# Nanobody variants against an addiction module antidote protein

Target, the addiction module antidote protein from Burkholderiales (possibly a single domain): MAELYRDDPALALDVINDVIAGGDQGELLTVLRQLTQAFGGVQAVAGQAGLNPTQLYRTLSAQGNPALSSLTSILKAMGLRLAVRPI

Starting nanobody, numbered sequentially along the chain: QVQLVESGGGLVQAGGSLRLSCVVSGSSLRATIIGWYRQAPGKQRELVAAISSRGSTKYVDSVKGRFTISKDNAKKTVYLQMNSLKPEDTADYFCNLEIFTSELIDVWGQGTQVTVSS

The predicted pose of the binder on its target:
């Protein structure tokens, strides 16, 4: 995921948006954790998002359940934001 | 169980055209990248073109304007239309499927030979 994002963000974003559309929270959190490697890993992203690294690791596990505010902070740290589109 | 079957390779004169096909079985095309790669004798395998599940595309500079990647979701088929072929395009062409779910899956076809004569 990280290499794909660095090489071509458009292809990576398409993959991320398909995972979101599928509705599997565990898949989404796993893909986002992999994406953090493009930004220095979980520890670096936690610092930019204002989160504890241990908390972020748990949040981005397949069993995580982030609050919306945590998710938006993580995305912002990676230069991303949520957008709503019709089905 | 995921399988990729390439077809459409062959011998063609310079300036000619070929269309390669890659049929995917055993998987949905959700959260995927499908790419065409090529490998000439004595060279490393290189990306030629890629298409995402949502239709974004990428091309290596040497094929831009000559090659077009496209897909047909109903047939689970990805195409590479190759126009204005040159002898330097001679290679084995491989289809690759990457699936980006909780398990990263990377599948290759067996390849189809393209030979461009001068």
């Amino acid at each position: 995921m990280a290499e794909l994002y660095r090489d071509d963000p458009a292809l990576a974003l398409d993959v991320i948006n398909d995972v979101i559309a599928g509705g599997d929270q565990g898949e989404l959190l796993t893909v986002l954790r992999q994406l953090t490697q493009a930004f220095g890993g979980v520890q670096a992203v936690a610092g930019q998002a204002g989160l504890n690294p241990t908390q972020l690791y748990r949040t981005l596990s397949a069993q995580g359940n982030p609050a919306l505010s945590s998710l938006t902070s993580i995305l912002k740290a990676m230069g991303l934001r949520l957008a709503v589109r019709p089905i | 169980q995921v399988q990729l079957v390439e077809s459409g390779g062959g011998l063609v004169q310079a300036g000619g055209s070929l269309r390669l096909s890659c049929v995917v079985s055993g998987s949905s095309l959700r959260a995927t990248i499908i790419g065409w790669y090529r490998q000439a004798p004595g060279k490393q395998r290189e990306l030629v073109a890629a298409i995402s599940s949502r239709g974004s595309t990428k091309y290596v500079d040497s094929v831009k304007g000559r090659f077009t990647i496209s897909k047909d979701n109903a047939k689970k088929t990805v195409y590479l239309q190759m126009n204005s072929l040159k002898p330097e395009d001679t290679a084995d062409y491989f289809c690759n499927l990457e699936i980006f779910t909780s398990e990263l899956i990377d599948v290759w076809g067996q390849g189809t030979q393209v030979t461009v004569s001068s």

All structures and changes in binding were computed, not measured.

## Variant 1

The nanobody's CDR3 threonine 101, which rested against target Glu27, was changed to lysine. Predicted affinity was essentially unchanged, and the starting design remained the running best. Despite its positive charge, the lysine formed no salt bridge with Glu27 and only grazed target Thr30.

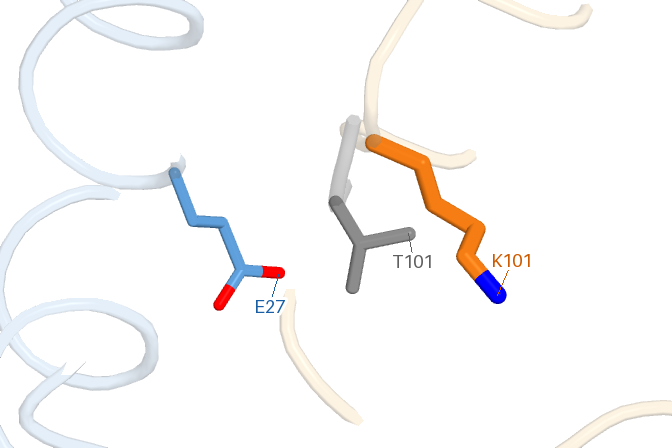
Threonine 101 to lysine near target Glu27, with the old side chain gray, the new one orange and target residues blue. Here and below, any dashes link polar atoms that lie close in one sampled model; only those that persist from model to model count as bonds in the text.

## Variant 2

Two replacements came together: arginine 30 to lysine in CDR1 and serine 102 to proline in CDR3. The arginine had a salt bridge with target Glu27, while the serine brushed target Thr30. Predicted affinity decreased. No reliable pose emerged, so lysine's shorter reach and proline's rigidity were both possible causes.

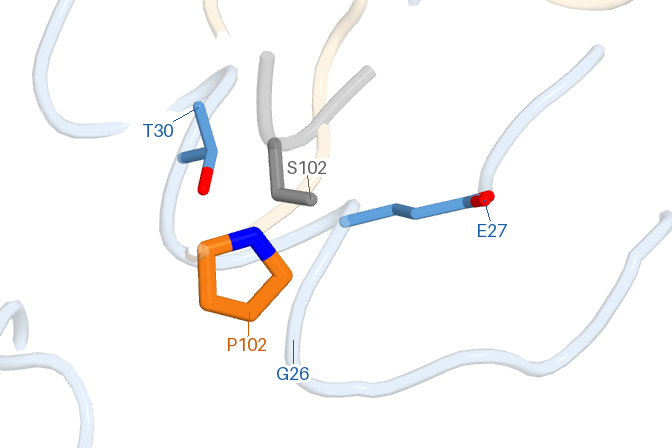
Serine 102 to proline, with target Gly26, Glu27 and Thr30.

## Variant 3

Serine 102, at the edge of target Thr30, was changed to arginine. Predicted affinity increased, making this the running best. The arginine lay along target Gly26 and Glu27 and formed a salt bridge with Asp24, while the backbone of binder Thr101 gained a hydrogen bond to target Gln34. A long, positive side chain apparently suited this acidic patch.

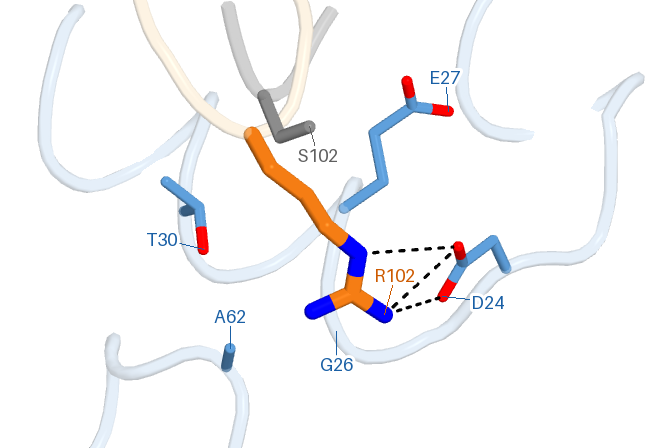
Serine 102 to arginine, with target Asp24, Gly26 and Glu27.

## Variant 4

Isoleucine 33 to leucine in CDR1 was paired with threonine 101 to lysine. The isoleucine sat against target Tyr5, Leu11 and Val15, and the threonine's backbone bonded to target Gln34. The pair decreased predicted affinity. Leucine kept the same neighbors, but lysine traded the Gln34 bond for contact with target Glu27. That trade or leucine's different branching may have been responsible.

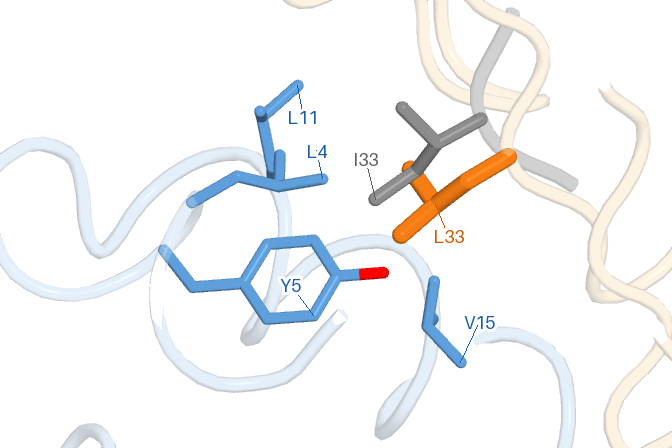
Isoleucine 33 to leucine, with target Tyr5, Leu11 and Val15.

## Variant 5

This variant combined arginine 30 to tyrosine with serine 56 to aspartate in CDR2. The arginine paired with target Glu27, and the serine touched target Ala10 and hydrogen-bonded to Asp14. Predicted affinity decreased sharply, and the complex could not be modelled with confidence. Removing a positive charge and adding a negative one probably both conflicted with the acidic surface.

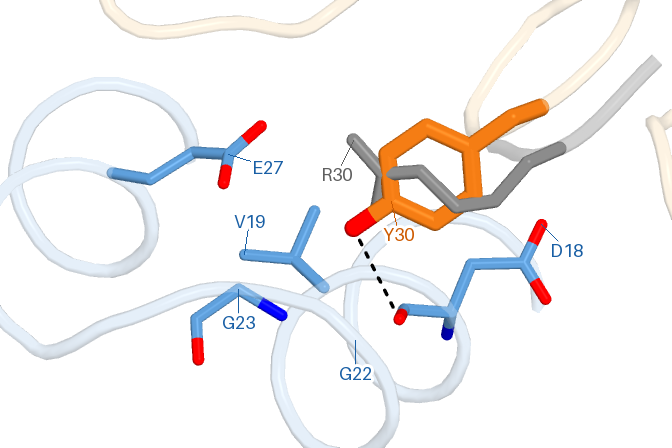
Arginine 30 to tyrosine, with target Asp18, Val19 and Glu27.

## Variant 6

CDR2 received serine 52 to glycine and lysine 58 to glutamine. The serine touched target Leu11 and hydrogen-bonded to Asp14, while the lysine leaned on target Leu4. Predicted affinity increased, and both replacements entered the running best.

Gln58 contacted target Leu4 and Leu11 and bonded to the backbone of Asp8. Gly52 made little contact, but binder residues 53 to 55 each gained a hydrogen bond with target Asp14. Glycine may have let the loop settle against that helix, although neither replacement was tested alone.

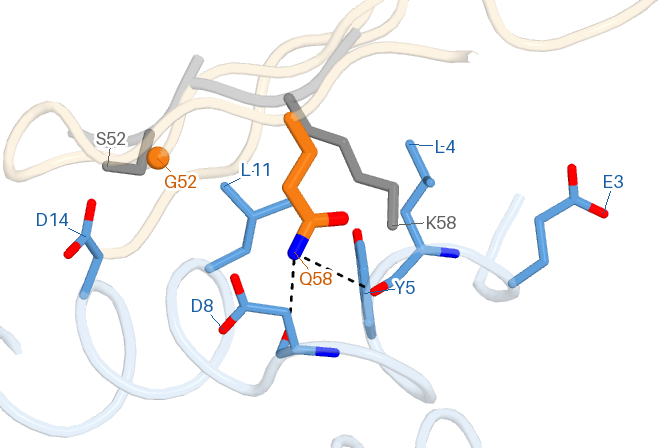
Serine 52 to glycine and lysine 58 to glutamine, with target Leu4, Asp8, Leu11 and Asp14.

## Variant 7

Glycine 52 to isoleucine accompanied phenylalanine 100 to tyrosine in CDR3. The glycine skimmed target Leu11 and Asp14, and the phenylalanine nestled among target Val15, Val31, Gln34 and Leu35. A large decrease in predicted affinity followed, with no dependable pose. Isoleucine may have crowded CDR2, or tyrosine's hydroxyl may have fitted poorly in a mostly nonpolar site.

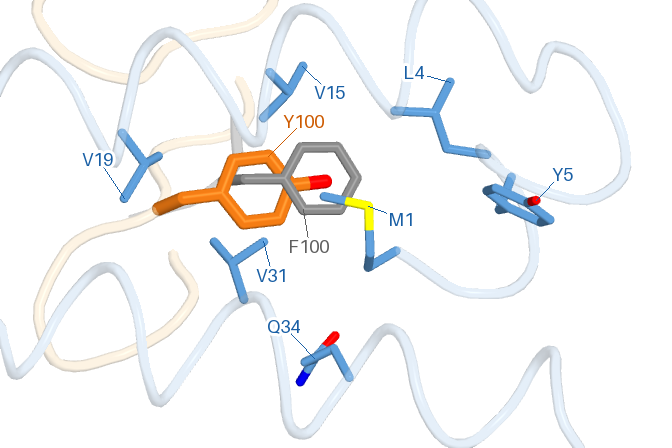
Phenylalanine 100 to tyrosine, with target Val15, Val31 and Gln34.

## Variant 8

The replacements were glycine 52 to phenylalanine and asparagine 96 to leucine in CDR3. The glycine lay near target Leu11 and Asp14, and the asparagine grazed target Met1. Predicted affinity decreased steeply. Without a trustworthy pose, crowding by the ring at position 52 was plausible but could not be separated from the leucine's effect.

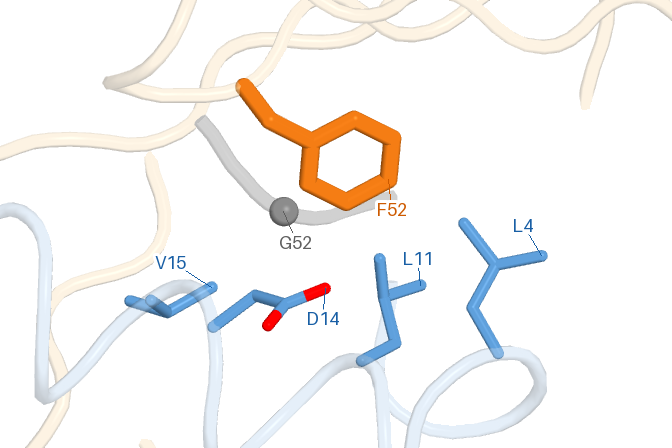
Glycine 52 to phenylalanine, with target Leu11, Asp14 and Val15.

## Variant 9

Tyrosine 59 in CDR2, in marginal contact with target Leu4, was changed to valine. Predicted affinity held steady, so the running best stood. Valine made no lasting contact, suggesting that this position contributed little.

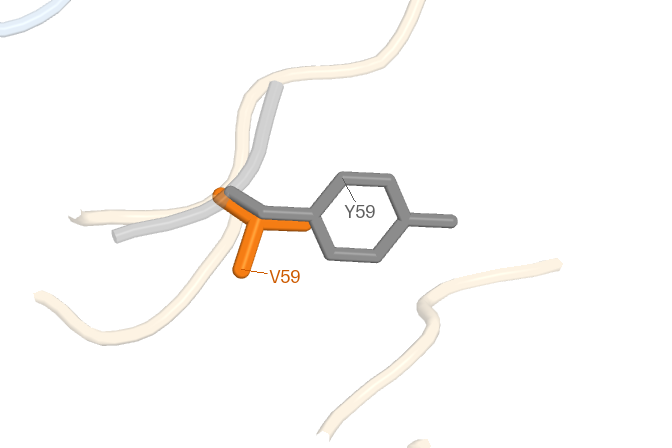
Tyrosine 59 to valine, with no target residue near enough to draw.

## Variant 10

CDR3 took threonine 101 to isoleucine and glutamate 103 to isoleucine. The threonine's backbone bonded to target Gln34, which the glutamate only brushed. Predicted affinity decreased greatly. Ile101 touched target Glu27 and gave up the Gln34 bond, while Ile103 stayed peripheral. Binder Arg102 lost target Asp24 and binder Phe100 lost target Val31, suggesting a displaced loop.

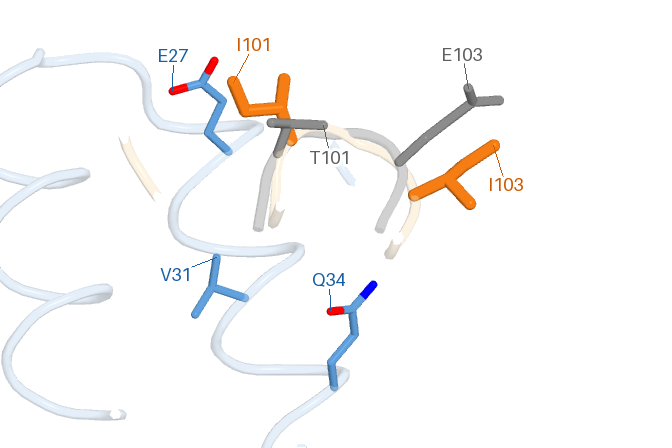
Threonine 101 and glutamate 103, each to isoleucine, with target Glu27, Val31 and Gln34.

## Variant 11

Phenylalanine 100 to tryptophan was combined with arginine 102 to glycine. The phenylalanine contacted target Val15, Val31, Gln34 and Leu35, and the arginine paired with target Asp24. The result was a large decrease in predicted affinity, with no credible pose. Glycine removed the side chain that helped in variant 3, and tryptophan may also have been too big.

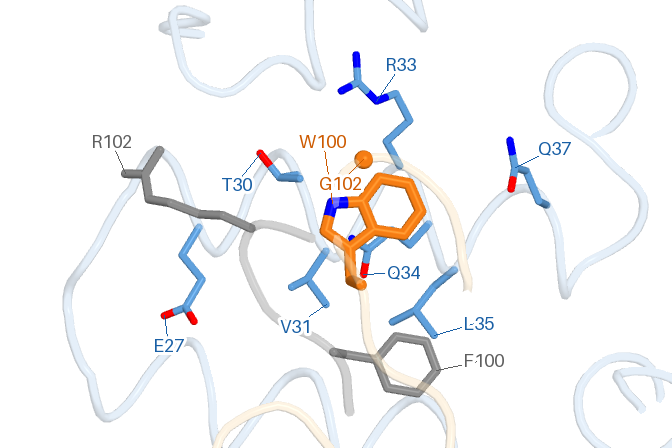
Phenylalanine 100 to tryptophan and arginine 102 to glycine, overlaid on the earlier pose with target Glu27, Val31, Gln34 and Leu35.

## Variant 12

CDR2 carried serine 53 to tyrosine and glutamine 58 to methionine. The serine hydrogen-bonded to target Asp18 and the Asp14 backbone, and the glutamine to the target Asp8 backbone. Predicted affinity decreased substantially. Tyr53 bonded only to Asp14, through its own backbone, and Met58 kept just the packing against target Leu4 and Leu11. The lost polar contacts probably mattered, as may binder Arg30's switch from target Glu27 to Asp18.

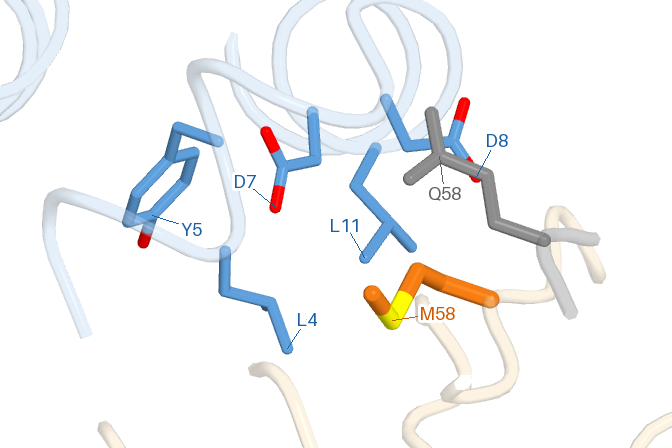
Glutamine 58 to methionine, with target Leu4, Asp8 and Leu11.

## Variant 13

Glycine 52, close to target Leu11 and Asp14, was changed to lysine. This alone decreased predicted affinity sharply and left the pose unresolved. Even a charge complementary to Asp14 did not help, which, with variants 7 and 8, suggested too little room for large side chains.

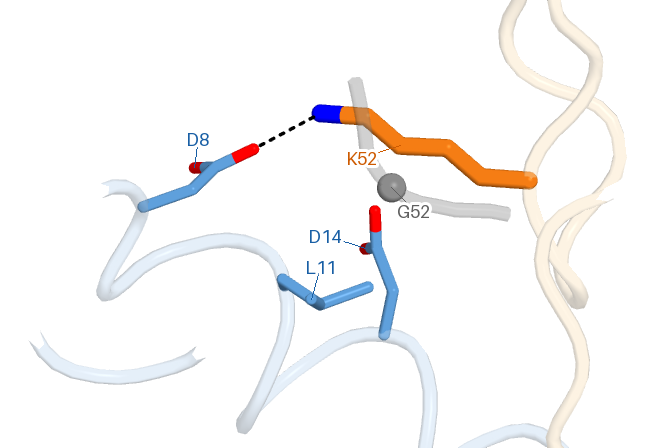
Glycine 52 to lysine, with target Asp8, Leu11 and Asp14.

## Variant 14

Glutamate 98 in CDR3, which lightly touched target Met1 and Tyr5, became tyrosine. There was no appreciable change in predicted affinity, and the running best was kept. The ring packed against Met1, but binder Arg102 lost its salt bridge with target Asp24, so gains and losses may have cancelled.

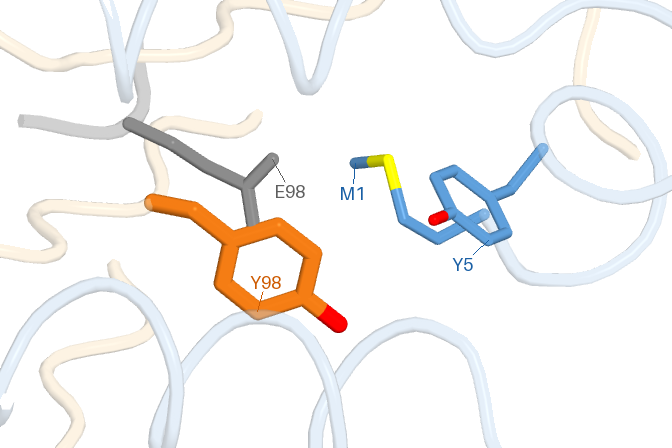
Glutamate 98 to tyrosine, with target Met1 and Tyr5.

## Variant 15

Serine 53 to histidine came with threonine 101 to glutamine. The serine bonded to target Asp14 and Asp18, and the threonine's backbone to target Gln34. Predicted affinity decreased. Histidine still bonded to both aspartates, but its neighbor Arg54 lost its salt bridge with Asp18, perhaps through crowding. Gln101 made only glancing contacts and may have shared the blame.

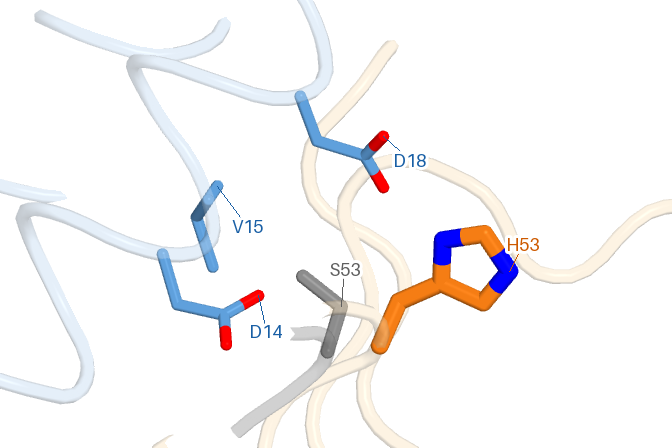
Serine 53 to histidine, with target Asp14, Val15 and Asp18.

## Variant 16

Serine 53 to threonine was joined by leucine 104 to isoleucine in CDR3. The serine bonded to target Asp14 and Asp18, and the leucine rested on target Gln34. Though both replacements were conservative, predicted affinity decreased greatly. Thr53 touched Asp18 without either hydrogen bond, Ile104 moved to target Thr30, and binder Phe100 lost target Gln34 and Leu35. Branching near the backbone may have disturbed either loop.

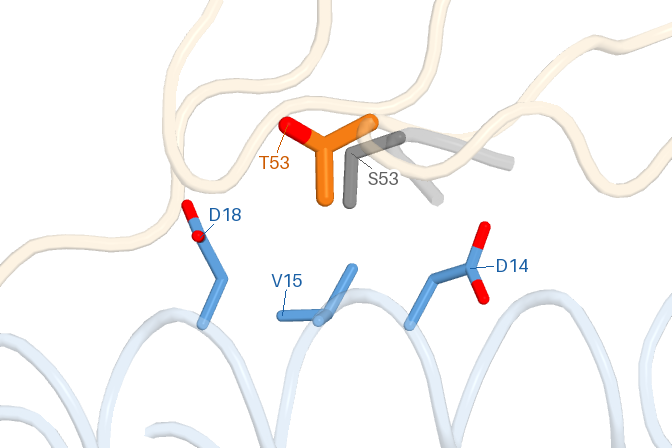
Serine 53 to threonine, with target Asp14, Val15 and Asp18.

## Variant 17

Phenylalanine 100, seated against target Val15, Val31, Gln34 and Leu35, was changed to methionine. Predicted affinity decreased. Methionine reached only Val15 and Leu35, so the slim, flexible chain probably filled the site less well than the ring.

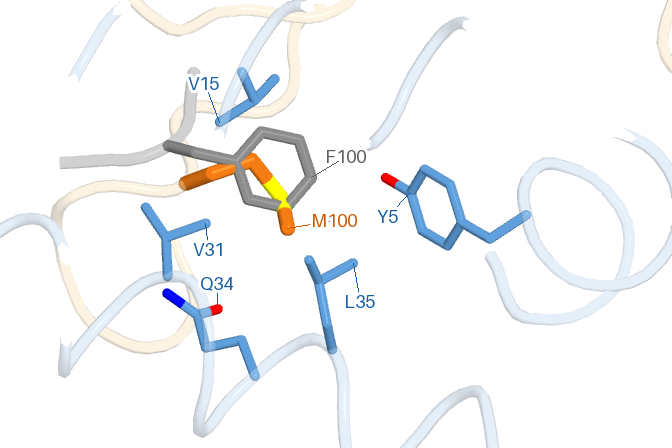
Phenylalanine 100 to methionine, with target Val15, Val31, Gln34 and Leu35.

## Variant 18

Threonine 101, whose backbone bonded to target Gln34, was changed to glycine. Predicted affinity increased, and this became the running best. Glycine kept the bond, and the binder's framework Tyr37 gained one to the target Met1 backbone. The contacts did not fully explain the increase, but glycine may have eased the loop's turn.

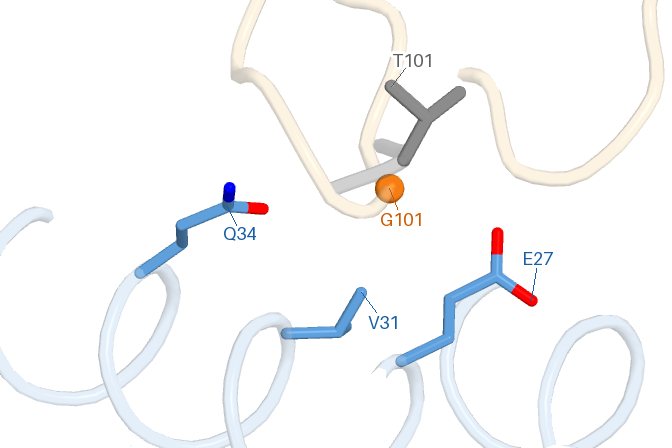
Threonine 101 to glycine, with target Glu27, Val31 and Gln34.

## The final design

Variant 18 was the best overall, carrying serine 52 to glycine, lysine 58 to glutamine, threonine 101 to glycine and serine 102 to arginine. Its predicted affinity was far higher than at the start, and its interface was modelled with moderate confidence.

Final sequence: QVQLVESGGGLVQAGGSLRLSCVVSGSSLRATIIGWYRQAPGKQRELVAAIGSRGSTQYVDSVKGRFTISKDNAKKTVYLQMNSLKPEDTADYFCNLEIFGRELIDVWGQGTQVTVSS

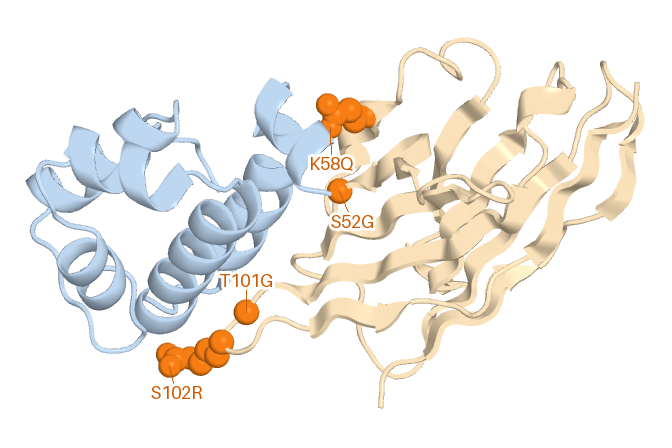
The final complex, with the target pale blue, the binder pale orange and the replaced side chains as orange spheres.

## What the predictions favored

The predictions favored positive and hydrogen-bonding groups facing the target's acidic residues. Binder Arg30, Arg54 and Arg102 paired with target Glu27, Asp18 and Asp24, respectively, and binder residues 53 to 56 bonded to target Asp14 and Asp18. The target's nonpolar surface took binder Ile33 against Tyr5, Leu11 and Val15, and the ring of binder Phe100 against Val15, Val31 and Leu35. Binder Gln58 combined packing with a hydrogen bond to the target backbone.

Glycine was preferred at binder position 101 and, alongside Gln58, at 52, whereas 59 and 98 each tolerated a replacement. The clearest things to avoid were bulk at 52 and loss of the ring at 100. Enlarging Ser53, replacing Arg30 and placing a negative charge at 56 also looked unfavorable, though each was tried only with another replacement.